Scientist: The target is an antitoxin Xre/MbcA/ParS-like toxin-binding domain-containing protein from Pseudomonadota.

Target sequence: MTSNEDITSLTALVQRMVDESGNPQGFDARAWLDHWLVSAVPALGGRRPLDVLKEPAGLDLLRGVLLNAQSGTFS

Starting antibody Fv, numbered sequentially along each chain: VH: DVQLVESGGGLVQPGGSLRLSCTVSGIDVSYNLFTWVRQAPGKGLEYIGYITPLDSTKYADSVKGRFTISKDTSKNTVYLQMNSLRAEDTAVYYCARYDFDRPAFDLWGQGTLVTVSS VL: DIQMTQSPSTLSASVGDRVTITCQSSQNVYNNNRLSWYQQKPGKAPKLLIYWASTLQSGVPSRFSGSGSGTEFTLTISSLQPDDFATYYCAGFFSIPVATFGQGTKLEIK

Computed backbone of the complex, before any changes:
Amino acid sequence: MTSNEDITSLTALVQRMVDESGNPQGFDARAWLDHWLVSAVPALGGRRPLDVLKEPAGLDLLRGVLLNAQSGTFS
Amino acid sequence: DVQLVESGGGLVQPGGSLRLSCTVSGIDVSYNLFTWVRQAPGKGLEYIGYITPLDSTKYADSVKGRFTISKDTSKNTVYLQMNSLRAEDTAVYYCARYDFDRPAFDLWGQGTLVTVSS
Amino acid sequence: DIQMTQSPSTLSASVGDRVTITCQSSQNVYNNNRLSWYQQKPGKAPKLLIYWASTLQSGVPSRFSGSGSGTEFTLTISSLQPDDFATYYCAGFFSIPVATFGQGTKLEIK
């Protein structure tokens, strides 16, 4: 079961990464994350991040995937 | 084959309410962000608001507090509930899919007309 | 707050002409390039032409092109065809995923 705390934590991470990469104003990190969480992500073997969050250490795995994301990921 | 079809438009008195539907086929509302955009007669396009796959919403200031976007995933349908309608809400209302990878609104319905008239 | 201004508001042109439409914003669009162009014919929904300032949407004829960055963007039709008489809108993304539309440019047959 995905907790609201996990989504809030990931949103803060995304917002921080956007802030550090150049265009922090005008990016809705939560709206982007809501879509990413239901997307098939290649780095997760095509799994949806929302499903990965249900697993032990899933949050840490998703944080790692986001931290390794390339420039332009947050469009 | 993706289709967005708006319905529920019509004539309504000022202060009234109306619920629009955007019935979606070919893509799943559970995995997509949908936006409502309106166009007053003879005027340009105006962004109204969105709903995300996880039901986060945001609204333009002109409709905030009066309009609500929701969805029913079992019917693959997005809704726009419009309350406290005003003459300036008269428009064709479109639903559109926002594509995060563009980004852009790459899929549009044909629209439904709402007329608010005393 | 955010303003998107298109010029001209109306443009009269002939088949074969090169047509240029400009979109100016009051502040930089997201990442200086998150701007899209749409075509709308009477009684029809808008159709996406260009995204990412200059990338052509699939199925759109190559006579359409986009350019610009930051606050000023241009849509060009290199050789106007009868099917191109329509109204054109830019949309700038300043708060992803929220867009602001320009007021439109009506392209009329001369």
């Amino acid at each position: 079961m995905t907790s609201n705390e996990d989504i809030t934590s990931l949103t803060a991470l995304v917002q921080r990464m956007v802030d550090e990469s150049g265009n922090p104003q005008g990016f809705d990190a939560r709206a982007w994350l809501d879509h990413w969480l239901v997307s098939a992500v290649p780095a997760l073997g095509g799994r949806r991040p929302l499903d990965v969050l249900k697993e032990p250490a899933g949050l840490d795995l998703l944080r790692g995937v986001l931290l390794n994301a390339q420039s332009g990921t947050f469009s | 084959d993706v289709q967005l079809v708006e319905s529920g438009g019509g004539l309504v008195q000022p202060g009234g309410s109306l619920r629009l539907s955007c019935t979606v086929s070919g893509i799943d509302v559970s995995y997509n962000l949908f936006t409502w955009v309106r166009q007053a007669p003879g005027k340009g396009l105006e962004y109204i608001g969105y709903i995300t796959p996880l039901d986060s919403t945001k609204y333009a200031d002109s409709v905030k507090g009066r309009f609500t976007i929701s969805k029913d995933t079992s019917k693959n349908t997005v809704y726009l509930q419009m309350n406290s309608l005003r003459a300036e809400d008269t428009a064709v209302y479109y639903c559109a899919r926002y594509d995060f990878d563009r980004p852009a609104f790459d899929l549009w319905g044909q629209g439904t007309l709402v007329t608010v008239s005393s | 707050d955010i303003q998107m201004t298109q010029s001209p508001s109306t443009l009269s042109a002939s088949v074969g002409d090169r047509v240029t439409i400009t979109c100016q914003s009051s502040q930089n669009v997201y990442n200086n390039n998150r701007l899209s162009w749409y075509q709308q014919k009477p009684g029809k929904a808008p159709k996406l032409l260009i995204y990412w300032a200059s990338t052509l949407q699939s199925g759109v004829p190559s006579r359409f092109s986009g350019s610009g960055s930051g606050t000023e963007f241009t849509l060009t039709i290199s050789s106007l065809q009868p099917d191109d008489f329509a109204t054109y809108y830019c949309a700038g993304f300043f708060s992803i995923p929220v867009a602001t539309f320009g007021q439109g440019t009506k392209l009329e047959i001369k």

Every structure and outcome here is predicted, and none is measured.

What does VL S95A do?

Colleague: Predicted affinity is essentially unchanged. This CDR-L3 serine rests against target G26, while alanine only grazes it, so the hydroxyl seems to contribute little here. The starting design remains the parent sequence.

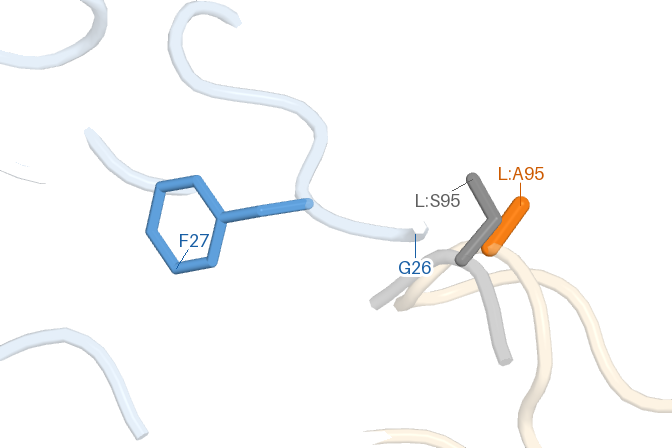
VL S95A near target G26 and F27, with the old side chain gray, the new one orange and target residues blue. Each close-up shows one of several predicted models, with close polar atoms joined by dashes; some don't hold up in repeat predictions, and the text doesn't count them.

Scientist: What about VH S56Y with VH R102E?

Colleague: The variant is about level by the score, and neither mutation is kept. In CDR-H2, tyrosine trades serine's hydrogen bond to target D34 for packing against target R30, plausibly an even exchange. Nearby, VH L54 shifts from target L37 to L50. VH position 102, in CDR-H3, makes no lasting contact with either charge.

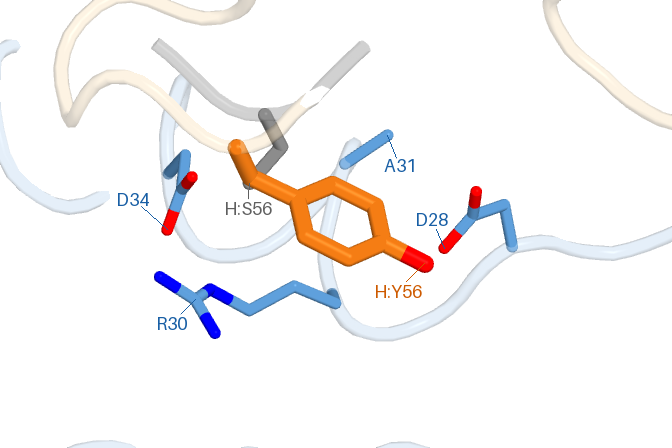
VH S56Y with target D28, R30, A31 and D34.

Scientist: And VH F100Y together with VL P97S?

Colleague: Predicted affinity decreases sharply. In the parent sequence, VH F100 lies against target A31, W32 and H35, and VL P97 also meets A31. The variant cannot be placed reliably. Adding two hydroxyls around this patch may be costly, but neither mutation can be singled out.

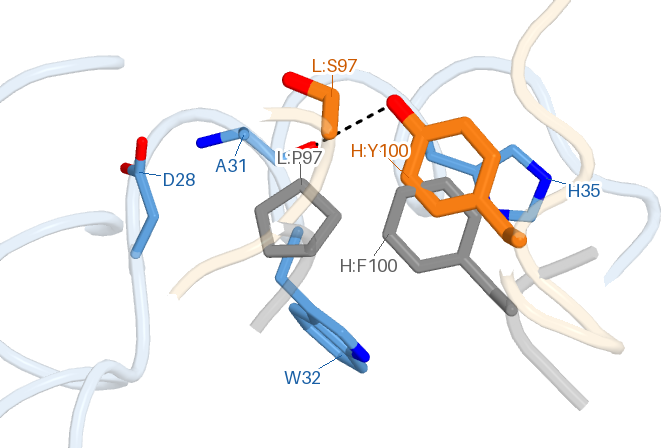
VH F100Y and VL P97S with target D28, A31, W32 and H35.

Scientist: How do VH S56Y, VH F105Y and VL I96N fare together?

Colleague: This variant is superior by the score and becomes the parent sequence. VH Y56 again lies against target R30, and VH position 105 has no stable contact before or after. VL N96 keeps the main-chain hydrogen bond with target G26 but loses the one with D28, while VL Y30 gains a bond to the backbone of target N23. These exchanges don't reveal which mutation helps.

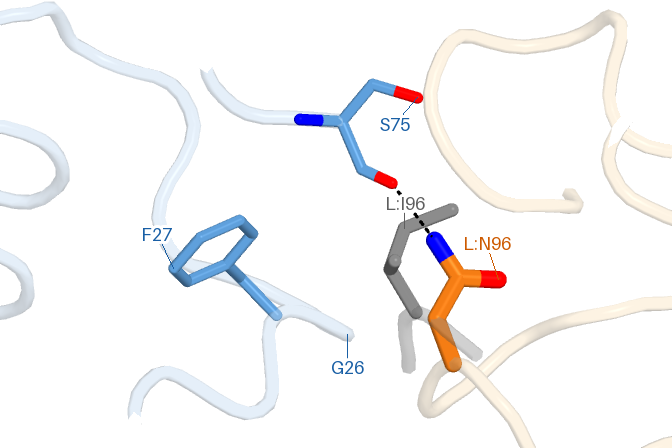
VL I96N with target G26, F27 and S75.

Scientist: What happens with VH L33Y and VH Y56F?

Colleague: Predicted affinity decreases, so both are dropped. Unlike leucine, VH Y33 in CDR-H1 reaches the target, hydrogen bonding with A31 and H35. VH F56 still meets target R30, but VH T52, P53 and L54 lose packing against target A31, D34 and L50, respectively. The new bonds may come at the expense of the fit of CDR-H2.

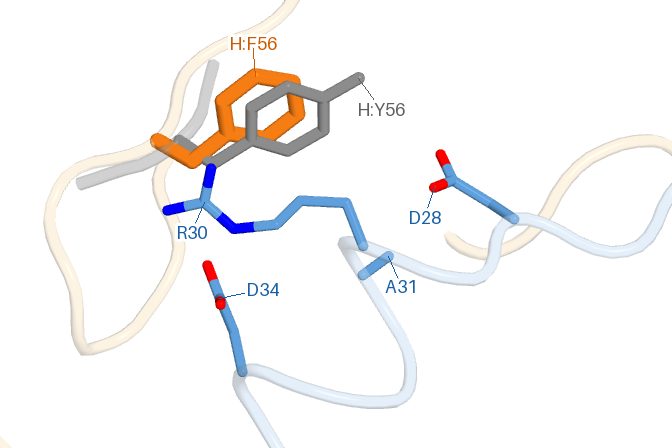
VH Y56F with target D28, R30, A31 and D34.

Scientist: And VH T52R alone?

Colleague: It is far inferior by the score. Threonine fits against target A31 and D34 and hydrogen bonds to D34, whereas arginine yields no dependable model of the complex. Although arginine can pair with aspartate, it is probably too long for a position so close to the helix.

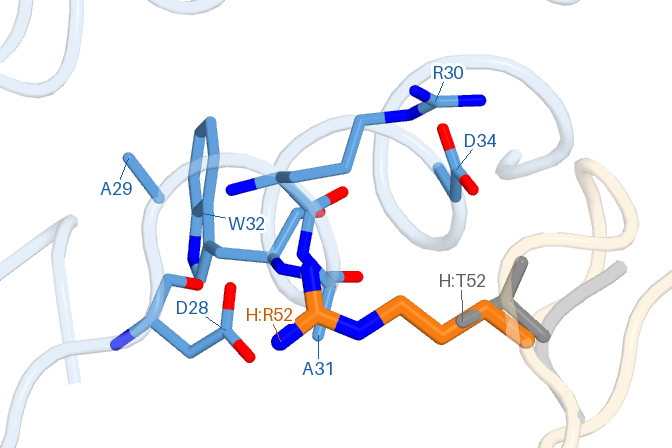
VH T52R overlaid on the parent pose, with target D28, R30, A31, W32 and D34.

Scientist: What comes of VH D55G, VH Y56F and VL N96S?

Colleague: Predicted affinity decreases, and the parent sequence stays. VH position 55 has no persistent contact either way, VH F56 keeps the packing against target R30, and VL S96 keeps the main-chain bond with target G26. The contacts don't explain the loss.

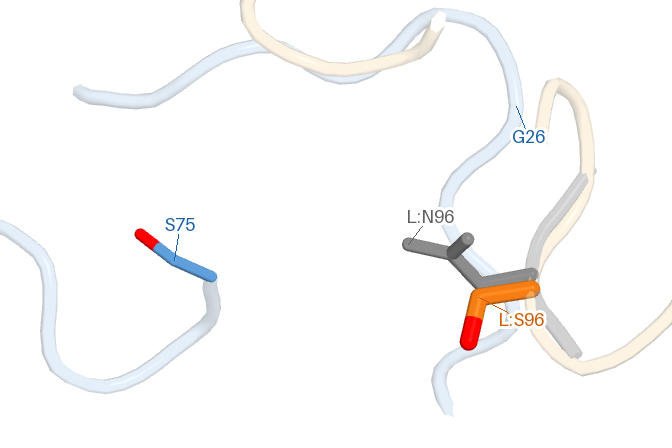
VL N96S with target G26 and S75.

Scientist: How about VH Y31W with VL Y30S?

Colleague: The pair is inferior by the score. VH W31 covers target V38 and R48, as tyrosine does. In CDR-L1, however, VL Y30 spans target N23, Q25, G26 and F27, while serine merely brushes Q25. VL N96 also loses its main-chain bond with target G26. Losing the ring's broad coverage is a likely cost, despite a new bond from VL N31 to target S75.

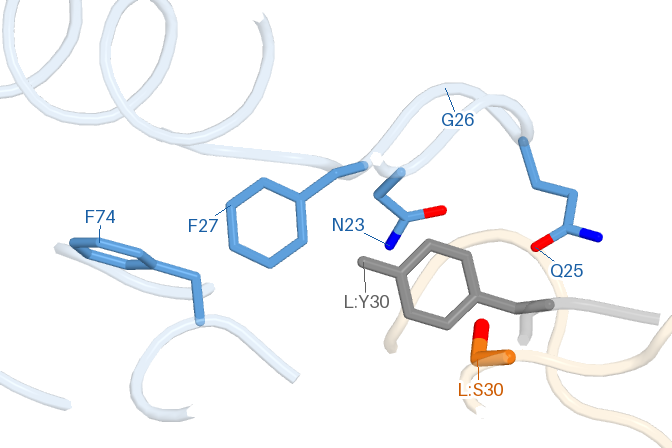
VL Y30S with target N23, Q25, G26, F27 and F74.

Scientist: What does VL F94L do by itself?

Colleague: Predicted affinity increases, making this the new parent sequence. Both side chains only skim the target near Q25. The neighboring VL S95, though, gains hydrogen bonds to the backbone of target Q25 and F27, while VL Y30 and N96 give up some contacts. The smaller leucine may act indirectly, letting CDR-L3 settle differently against the target loop.

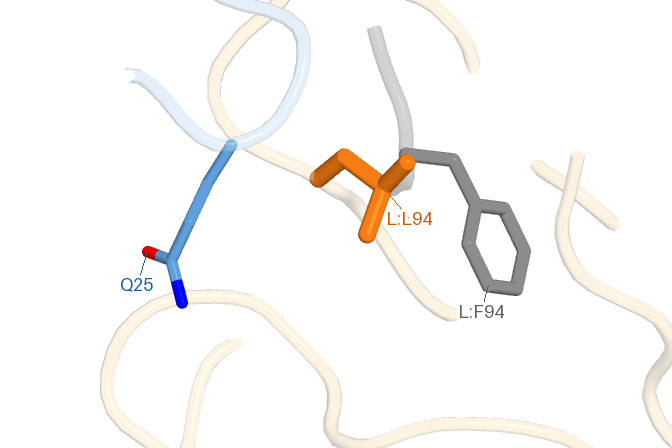
VL F94L beside target Q25.

Scientist: And VH Y31N, VH L54I and VL N96T?

Colleague: There is a large decrease in predicted affinity. VH N31 scarcely reaches the target, giving up tyrosine's packing against V38 and R48. VH I54 retains target D34 but loses L50. VL T96 lacks asparagine's bond to target G26, and VL S95 trades its bonds to target Q25 and F27 for one to G26. Thinning several contact patches at once probably adds up.

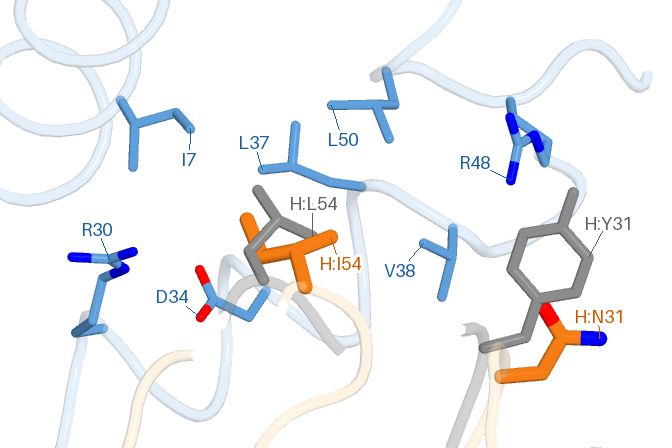
VH L54I and VH Y31N with target I7, R30, D34, L37, V38, R48 and L50.

Scientist: What about VH R102E with VL P97I?

Colleague: The combination is superior by the score, and both mutations join the parent sequence. VH E102 still has no stable contact, and VL I97 only grazes target D28 and A31, where proline packs against A31. The gains lie elsewhere: VH L54 meets target L37, VH Y56 meets A31 and VH F100 meets W32, although VL S95 loses its backbone bonds. The heavy chain may sit more snugly on the helix, but the credit cannot be divided.

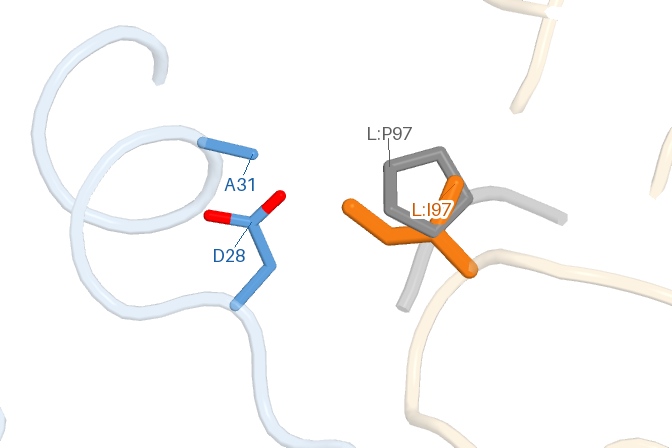
VL P97I with target D28 and A31.

Scientist: How does VH L54E with VL N96I turn out?

Colleague: Predicted affinity decreases steeply. In the parent sequence, VH L54 contacts target D34, L37 and L50, while VL N96 lies against target F27 and bonds to the backbone of D28. No trustworthy pose emerges for the variant. Glutamate beside an aspartate and two leucines looks unfavorable, though restoring isoleucine in VL may also matter.

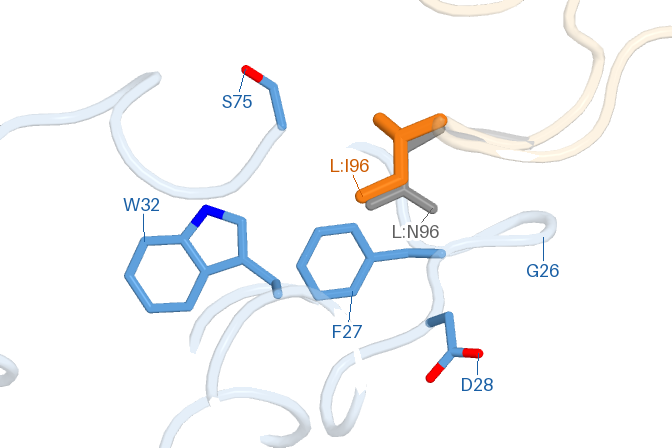
VL N96I overlaid on the parent pose, with target G26, F27, D28, W32 and S75.

Scientist: And VH F100Y with VL Y30H?

Colleague: That variant is inferior by the score. VH Y100 still packs against target W32 and H35, but swaps packing against A31 for a bond to its backbone. VL H30 keeps target F27 while losing N23 and S75. Histidine's shorter reach may be the cost, or the added hydroxyl in VH, and a new bond from VL R34 to target S75 doesn't compensate.

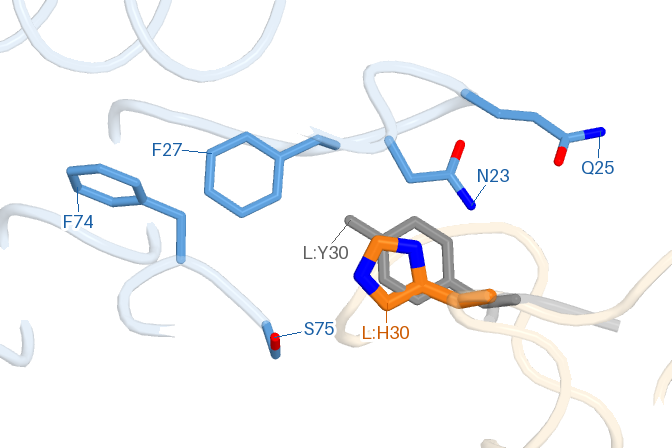
VL Y30H with target N23, Q25, F27, F74 and S75.

Scientist: What follows from VH T52I and VL Y30W?

Colleague: By the score, the result is far inferior. Its placement is too uncertain to assign contacts. Isoleucine cannot supply threonine's hydrogen bond to target D34, and tryptophan may not fit tyrosine's place among target N23, F27 and S75. Either could be responsible.

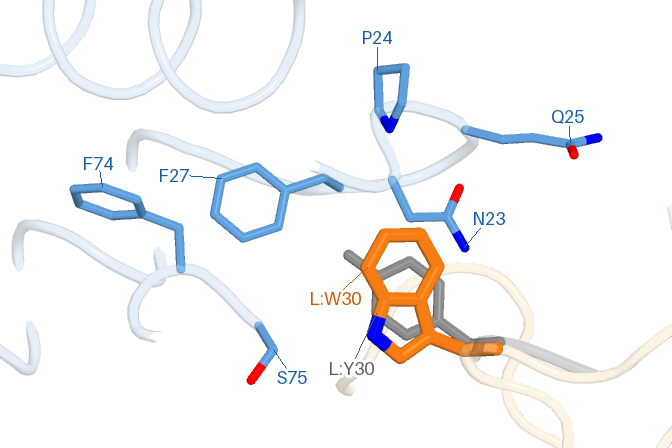
VL Y30W overlaid on the parent pose, with target N23, P24, Q25, F27, F74 and S75.

Scientist: What about VH F100T on its own?

Colleague: Predicted affinity decreases. Threonine touches and hydrogen bonds to target H35, but gives up phenylalanine's contacts with A31 and W32. As a single mutation, it suggests that broad nonpolar coverage is worth more here than an added hydrogen bond.

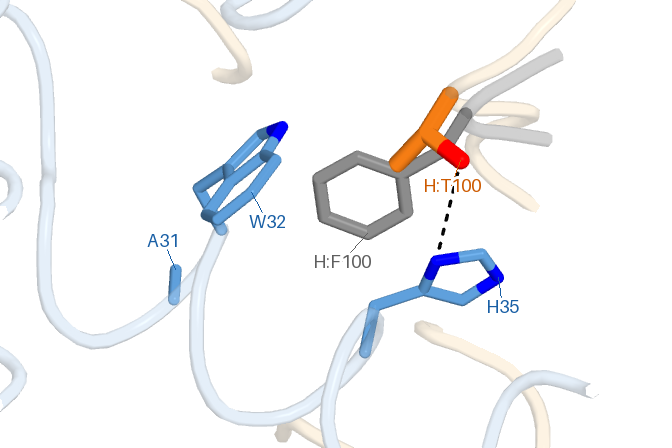
VH F100T with target A31, W32 and H35.

Scientist: And VH F100N with VL N96Q?

Colleague: Predicted affinity decreases greatly, and the parent sequence stands. VH N100 keeps only target H35, again leaving A31 and W32. VL Q96 preserves the contact with target F27 and the bond to the backbone of D28. The missing ring is the more visible cause, though the longer glutamine may contribute.

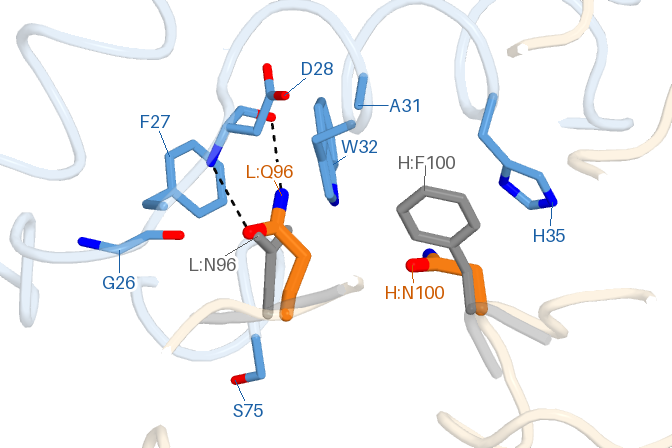
VL N96Q and VH F100N with target G26, F27, D28, A31, W32, H35 and S75.

Scientist: Which design is best overall?

Colleague: The one carrying VH S56Y, R102E and F105Y with VL F94L, I96N and P97I. It is far superior to the start by the score, and its interface is modelled with confidence.

Its sequence: VH: DVQLVESGGGLVQPGGSLRLSCTVSGIDVSYNLFTWVRQAPGKGLEYIGYITPLDYTKYADSVKGRFTISKDTSKNTVYLQMNSLRAEDTAVYYCARYDFDEPAYDLWGQGTLVTVSS VL: DIQMTQSPSTLSASVGDRVTITCQSSQNVYNNNRLSWYQQKPGKAPKLLIYWASTLQSGVPSRFSGSGSGTEFTLTISSLQPDDFATYYCAGFLSNIVATFGQGTKLEIK

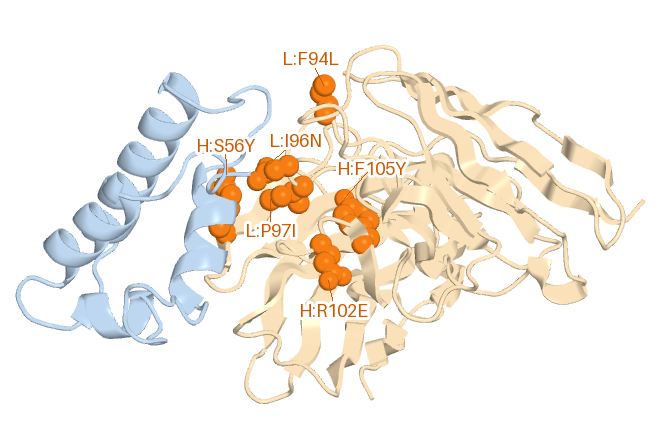
The whole final complex, with the target pale blue, the binder pale orange and side chains that differ from the start as orange spheres.

Scientist: So what does this target want from a binder?

Colleague: On the target helix, the predictions favor phenylalanine at VH 100 across A31, W32 and H35, and a small hydrogen-bonding threonine at VH 52 beside D34. Around them, VH L54 supplies a nonpolar side chain for target L37 and L50, VH Y31 covers V38 and R48, VH Y50 bonds to D28, and VH Y56 lies over R30.

On the target loop, they favor tyrosine at VL 30 against N23 and F27, and asparagine at VL 96 bonding to the backbone. VL L94 and I97 hardly touch the target and may help position other residues.

They disfavor small polar residues at VH 100 and bulk at VH 52. Less certainly, because those mutations come in combinations, they also disfavor an acid at VH 54 and replacing VL Y30. Extra hydrogen bonds generally don't raise predicted affinity when packing against the helix is lost.